User: The target is a DegV family protein from Streptococcus, possibly a single domain of it: MTKNKIVTDSSITIEPQVVEDLEITIVPLSVMVDGVVYSDADLKEGEFLHLMQSSKNLPKTSQPPVGVFAEIFETLGETADKIISIHMSHALSGTVEAARQGATLANVDVTVIDSSFTDQALKFQVVEAAKLAKEGADF

The starting binder is a nanobody: DVQLVESGGGVVQPGGSLRLSCVASGYKVSGLSLGWYRQAPGKEREKVAHIFIVGNKEYADSAKGRFTISRDESKNTVYLQMNSLRPEDTAAYYCRALNVDSRERYWGQGTLVTVSS

The predicted pose of the binder on its target:
Amino acid sequence: MTKNKIVTDSSITIEPQVVEDLEITIVPLSVMVDGVVYSDADLKEGEFLHLMQSSKNLPKTSQPPVGVFAEIFETLGETADKIISIHMSHALSGTVEAARQGATLANVDVTVIDSSFTDQALKFQVVEAAKLAKEGADF
Amino acid sequence: DVQLVESGGGVVQPGGSLRLSCVASGYKVSGLSLGWYRQAPGKEREKVAHIFIVGNKEYADSAKGRFTISRDESKNTVYLQMNSLRPEDTAAYYCRALNVDSRERYWGQGTLVTVSS
């Protein structure tokens, strides 16, 4: 049976149980405050608010670093037949392009998809892709 | 140069538990992509568990539900908690680190786990 891996970014609004059940890999966005970079996954709700209140500059969000995508794709590629990486609209973020560059750097065959959406609409596309992957569908 | 030293291996009965430790030196574990591999006699080395730099975790099918990978940045250590051990888990267990900036890979010397009655 074909082993396909589904990757997305943390702009998706999705239940943690669904992520676990469908074996979806979520790549956290980056947050920068006063020159210090944090992963979206590392910031708890109160910590982010505290950083915003104590910082002299507005926090910035950005796409995950290209190297993070390369690490994830290289490692998943050790055991996957296909990797499908689905991300928020390029109109909102450079995340899709960072994923494409990461796939090139890792030299792994990844299908990178611009979902044209974020949030709940991104969830729909990712969940459908993950269900097909569990059924052994070819991509 | 990164060095990895595994410990915590031993002999346990089926159904038992062990926790393996891998202490890193020369680099912080927060900058390493870390995994546990194992090699049984006469078999090829296989991935057991991995923790990505961003904290996501991956497990081999044989380990899901029984093994847990974690890291403690204050001790510069990555752990493998192994529960419900079976005779087929008998192997040498190795820690592997990938430095994502240099893309260099490092292996520990291994720690032996034997599951037998």

Where do they meet?

Model: The site spans a target helix bearing Val68, Glu71, Ile72, Glu74, Thr75, Leu76 and Glu78, plus neighboring Lys5 and the stretch from Glu23 to Pro28. The nanobody approaches with its three CDR loops and some framework. Numbering is sequential along each chain, not an antibody scheme. All structures and binding outcomes here come from computational prediction, not measurement.

User: Does Ser33Tyr + Ile53Asn impair binding to the target?

Model: Yes, predicted binding is impaired. The binder's Ser33 in CDR1 and Ile53 in CDR2 both rest against target Glu71 and hydrogen-bond to it, Ile53 through its backbone. The variant has no reliable pose, and this round cannot separate the two edits.

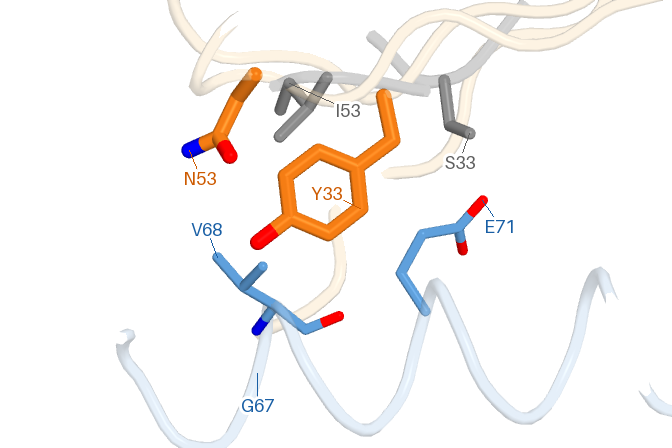
Ser33Tyr + Ile53Asn near target Gly67, Val68 and Glu71, with old side chains gray, new ones orange and target residues blue. Throughout, dashed lines are the polar contacts of just the one model drawn; the text goes by what most predictions agree on, which may be fewer bonds.

User: Would Ser33Tyr alone hurt the binder's grip?

Model: Yes, it is expected to weaken it, again leaving the pose uncertain. Tyrosine keeps a hydroxyl but holds it on a long ring, probably too bulky for serine's place against target Glu71.

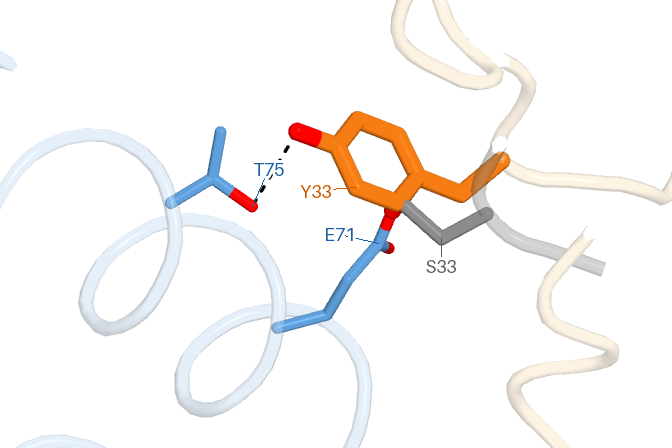
Ser33Tyr beside target Glu71 and Thr75.

User: True or false: Asn56Ile would outperform the starting design.

Model: True, it is predicted to bind better and becomes the current lead. This CDR2 position trades a hydrogen bond to the backbone of target Ile26 for glancing contact with Thr25, Ile26 and Ile72. A nonpolar side chain may suit that largely nonpolar patch, though such light contacts hardly explain the gain.

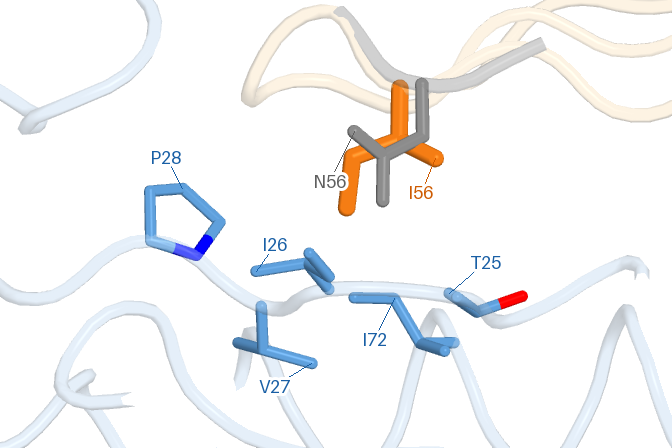
Asn56Ile near target Thr25, Ile26, Val27, Pro28 and Ile72.

User: Does Ser102Thr impair the current lead's binding?

Model: No, predicted binding is about the same, so the lead stays. Neither residue at this CDR3 position touches the target consistently, so the extra methyl group probably has little to act on.

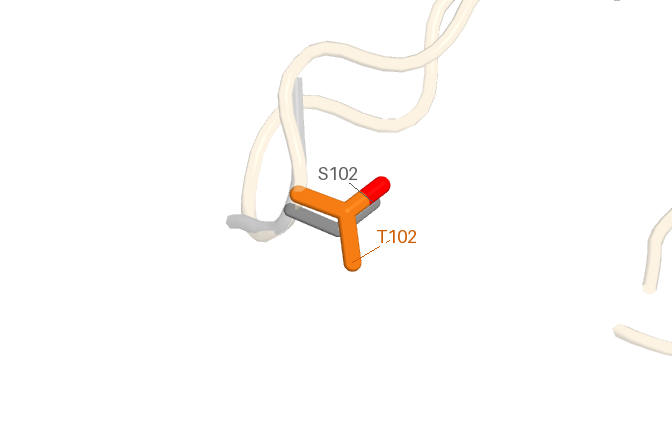
Ser102Thr, with no target residue close enough to draw.

User: Would Ser33Asn + Phe52His hurt its grip?

Model: Yes, modelled binding weakens greatly, with no dependable pose. The binder's Phe52, in CDR2, lies against target Glu71, Ile72, Thr75 and Leu76. Histidine is smaller and more polar, while asparagine may crowd serine's spot by Glu71. Either or both could be responsible.

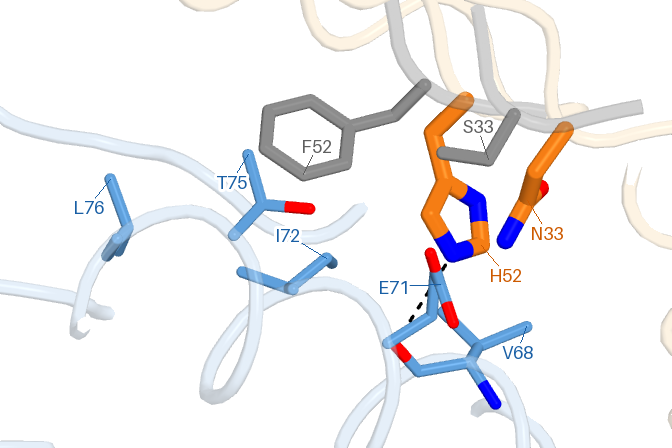
Ser33Asn + Phe52His near target Val68, Glu71, Ile72, Thr75 and Leu76.

User: True or false: Phe52Leu would outperform the current lead.

Model: False, it is predicted to underperform, and its placement is uncertain. Leucine is hydrophobic too, but presumably cannot cover those four helix residues as a flat ring does.

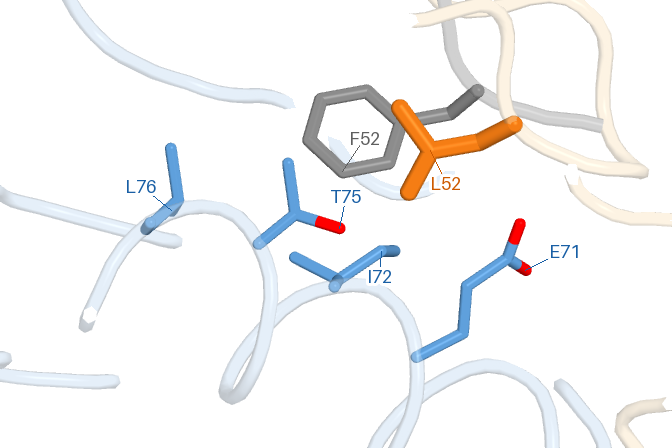
Phe52Leu facing target Glu71, Ile72, Thr75 and Leu76.

User: Does His50Gln impair binding?

Model: Yes, computed binding is impaired. Both side chains at this CDR2 position lean on target Thr75, so the contacts leave the drop unexplained. A rigid ring may make a better surface than flexible glutamine.

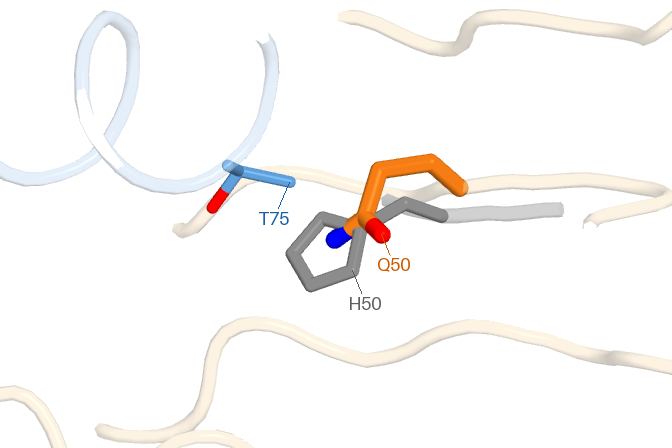
His50Gln beside target Thr75.

User: Would Ser33Gln hurt the binder's grip?

Model: Yes, it is expected to weaken it severely, and no convincing pose emerges. Glutamine can donate hydrogen bonds, yet fails to replace serine against target Glu71. Together with tyrosine's result, this suggests limited room.

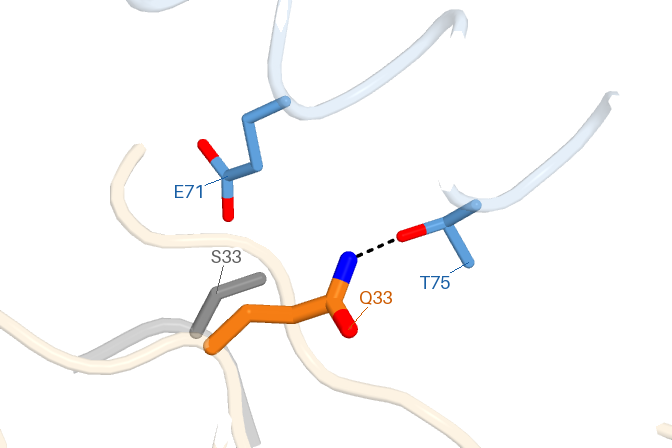
Ser33Gln beside target Glu71 and Thr75.

User: True or false: Phe52Lys would outperform the current lead.

Model: False, it is predicted to fall far behind, without a reliable pose. Although target Glu71 offers an opposite charge, lysine likely serves Ile72 and Leu76 poorly compared with a broad nonpolar ring.

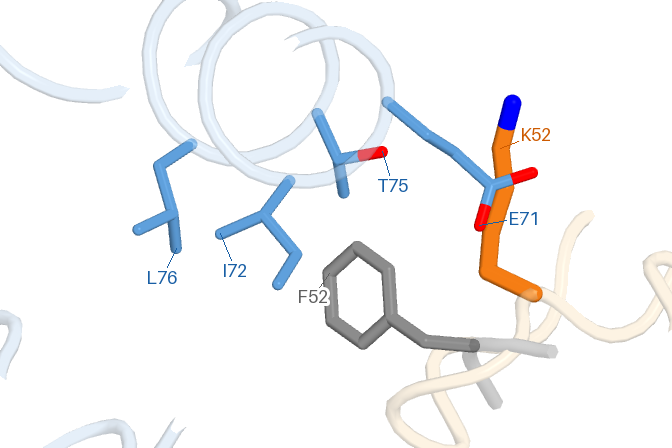
Phe52Lys facing target Glu71, Ile72, Thr75 and Leu76.

User: Does Ile53Leu + Val54Ala impair binding?

Model: Yes, modelled binding is impaired and the pose becomes doubtful. In CDR2, Ile53 meets target Glu71, while Val54 nestles against Pro28 and Val68. Altered branching at one and lost bulk at the other could each loosen the fit.

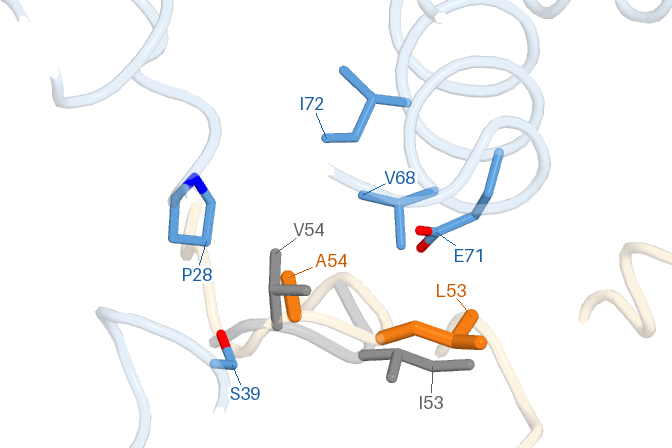
Ile53Leu + Val54Ala near target Pro28, Val68, Glu71 and Ile72.

User: Would His50Tyr hurt the binder's grip?

Model: No, it is predicted to improve it, and joins Asn56Ile in the current lead. Tyrosine keeps the contact with target Thr75. Elsewhere, binder Tyr37 gains packing against target Glu78, Leu98 against Glu71, and Val100 against Gly67. The larger ring may seat the nanobody more snugly along the helix.

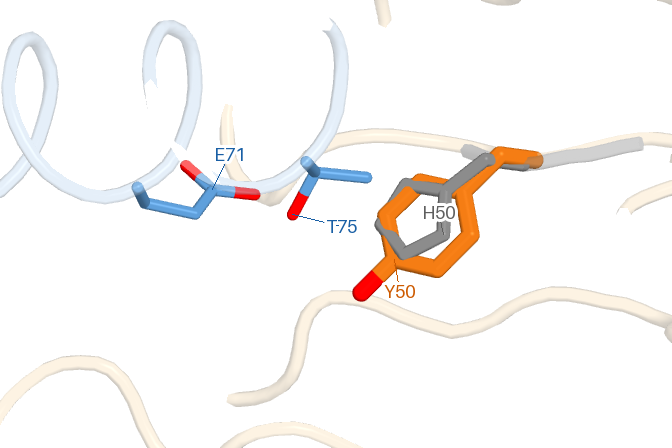
His50Tyr beside target Glu71 and Thr75.

User: True or false: Glu58Asp would outperform this lead.

Model: False, it is expected to underperform badly. Glu58 in CDR2 forms a salt bridge with target Lys5, contacts Leu76 and hydrogen-bonds to Thr79. Aspartate has the same charge but is one carbon shorter, and only grazes Leu76. Binder Lys47 also loses its salt bridge with Glu78 and sits near the like-charged Lys5, while Ile53 lets go of Glu71. Reach appears essential.

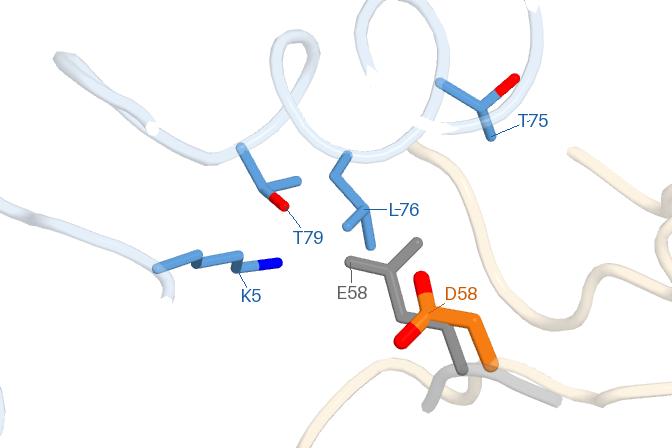
Glu58Asp near target Lys5, Thr75, Leu76 and Thr79.

User: Does Phe52Leu impair binding now that Tyr50 is present?

Model: Yes, predicted binding falls sharply against the current lead, with no trustworthy pose. Tyr50 apparently cannot make up for losing the ring that spans target Glu71, Ile72, Thr75 and Leu76.

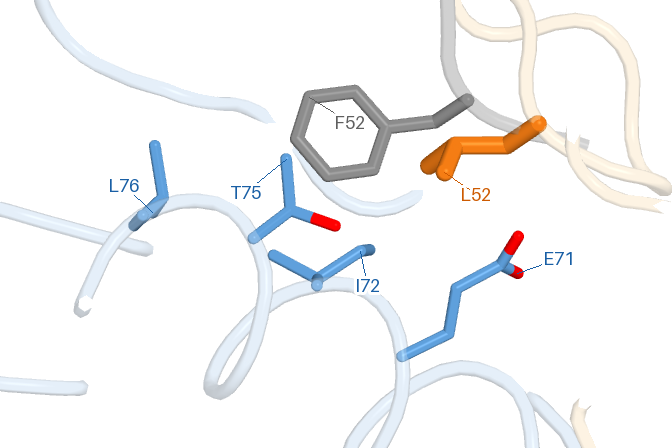
Phe52Leu facing target Glu71, Ile72, Thr75 and Leu76.

User: Would Leu98Trp + Val100Ile hurt the binder's grip?

Model: No, the pair is expected to improve it, and both CDR3 edits enter the current lead. Trp98 lies against target Glu71 as leucine did, while position 100 moves from Gly67 and Glu71 to Val68. Binder Tyr50 gains a hydrogen bond to Glu71, and Ile53 gives up its packing and backbone bond there to meet Val68. Ser33 loses its packing on Glu71, and Lys47 nears target Lys5. Better nonpolar coverage may outweigh those costs, but neither edit can be credited alone.

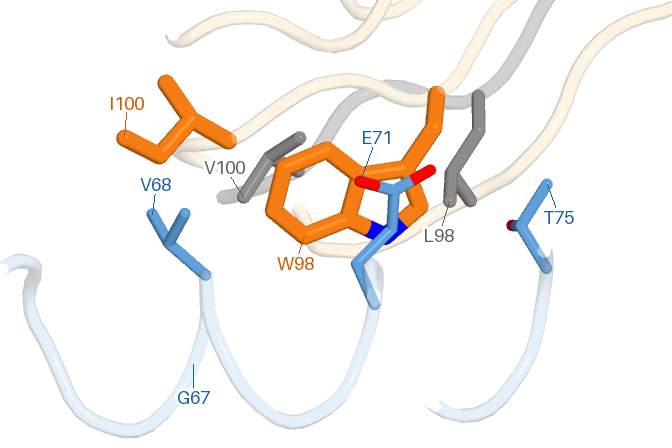
Leu98Trp + Val100Ile near target Gly67, Val68, Glu71 and Thr75.

User: True or false: Phe52Ile + Ile56Leu would outperform the current lead.

Model: False, modelled binding is far worse and the pose unresolved. The pair removes the ring from the target helix and reshapes binder Ile56, which by now rests on target Val27 and Pro28. Earlier rounds make Phe52's loss the likelier cause, but Ile56Leu may contribute.

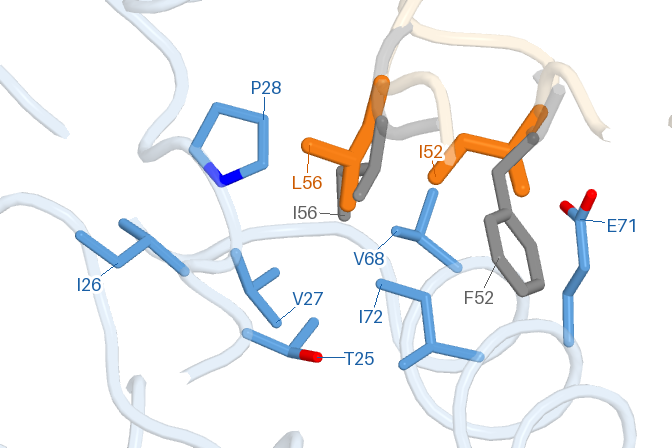
Phe52Ile + Ile56Leu near target Val27, Pro28, Glu71 and Ile72.

User: Which design is best overall?

Model: The one carrying His50Tyr + Asn56Ile + Leu98Trp + Val100Ile, predicted to bind far better than the start, with a confidently modelled interface: DVQLVESGGGVVQPGGSLRLSCVASGYKVSGLSLGWYRQAPGKEREKVAYIFIVGIKEYADSAKGRFTISRDESKNTVYLQMNSLRPEDTAAYYCRAWNIDSRERYWGQGTLVTVSS

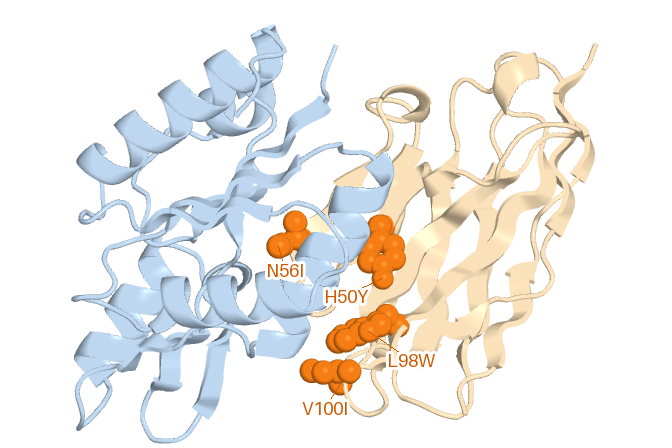
The whole final complex, target pale blue and binder pale orange, with side chains that differ from the start as orange spheres.

User: What does this target want from a binder?

Model: The predictions favor aromatic rings against the target helix: Phe52 across Glu71, Ile72, Thr75 and Leu76, and Tyr50 on Thr75 with a hydrogen bond to Glu71. Small Ser33 also bonds to Glu71. Branched nonpolar residues cover the adjoining patch, with binder Ile53 and Ile100 on Val68, Val54 on Pro28, and Ile56 on Val27 and Pro28. Trp98 against Glu71 is supported only together with Ile100.

Around this core, the predictions favor an acid long enough to reach target Lys5, supplied by Glu58. The best design also pairs binder Lys47 and Arg96 with Glu78, Arg105 with Glu74, and Lys64 with Glu23, though no round edits those positions. The modelled outcomes argue against enlarging Ser33, replacing Phe52 with aliphatic or charged residues, putting glutamine at position 50, shortening Glu58, or combining Ile53Leu + Val54Ala.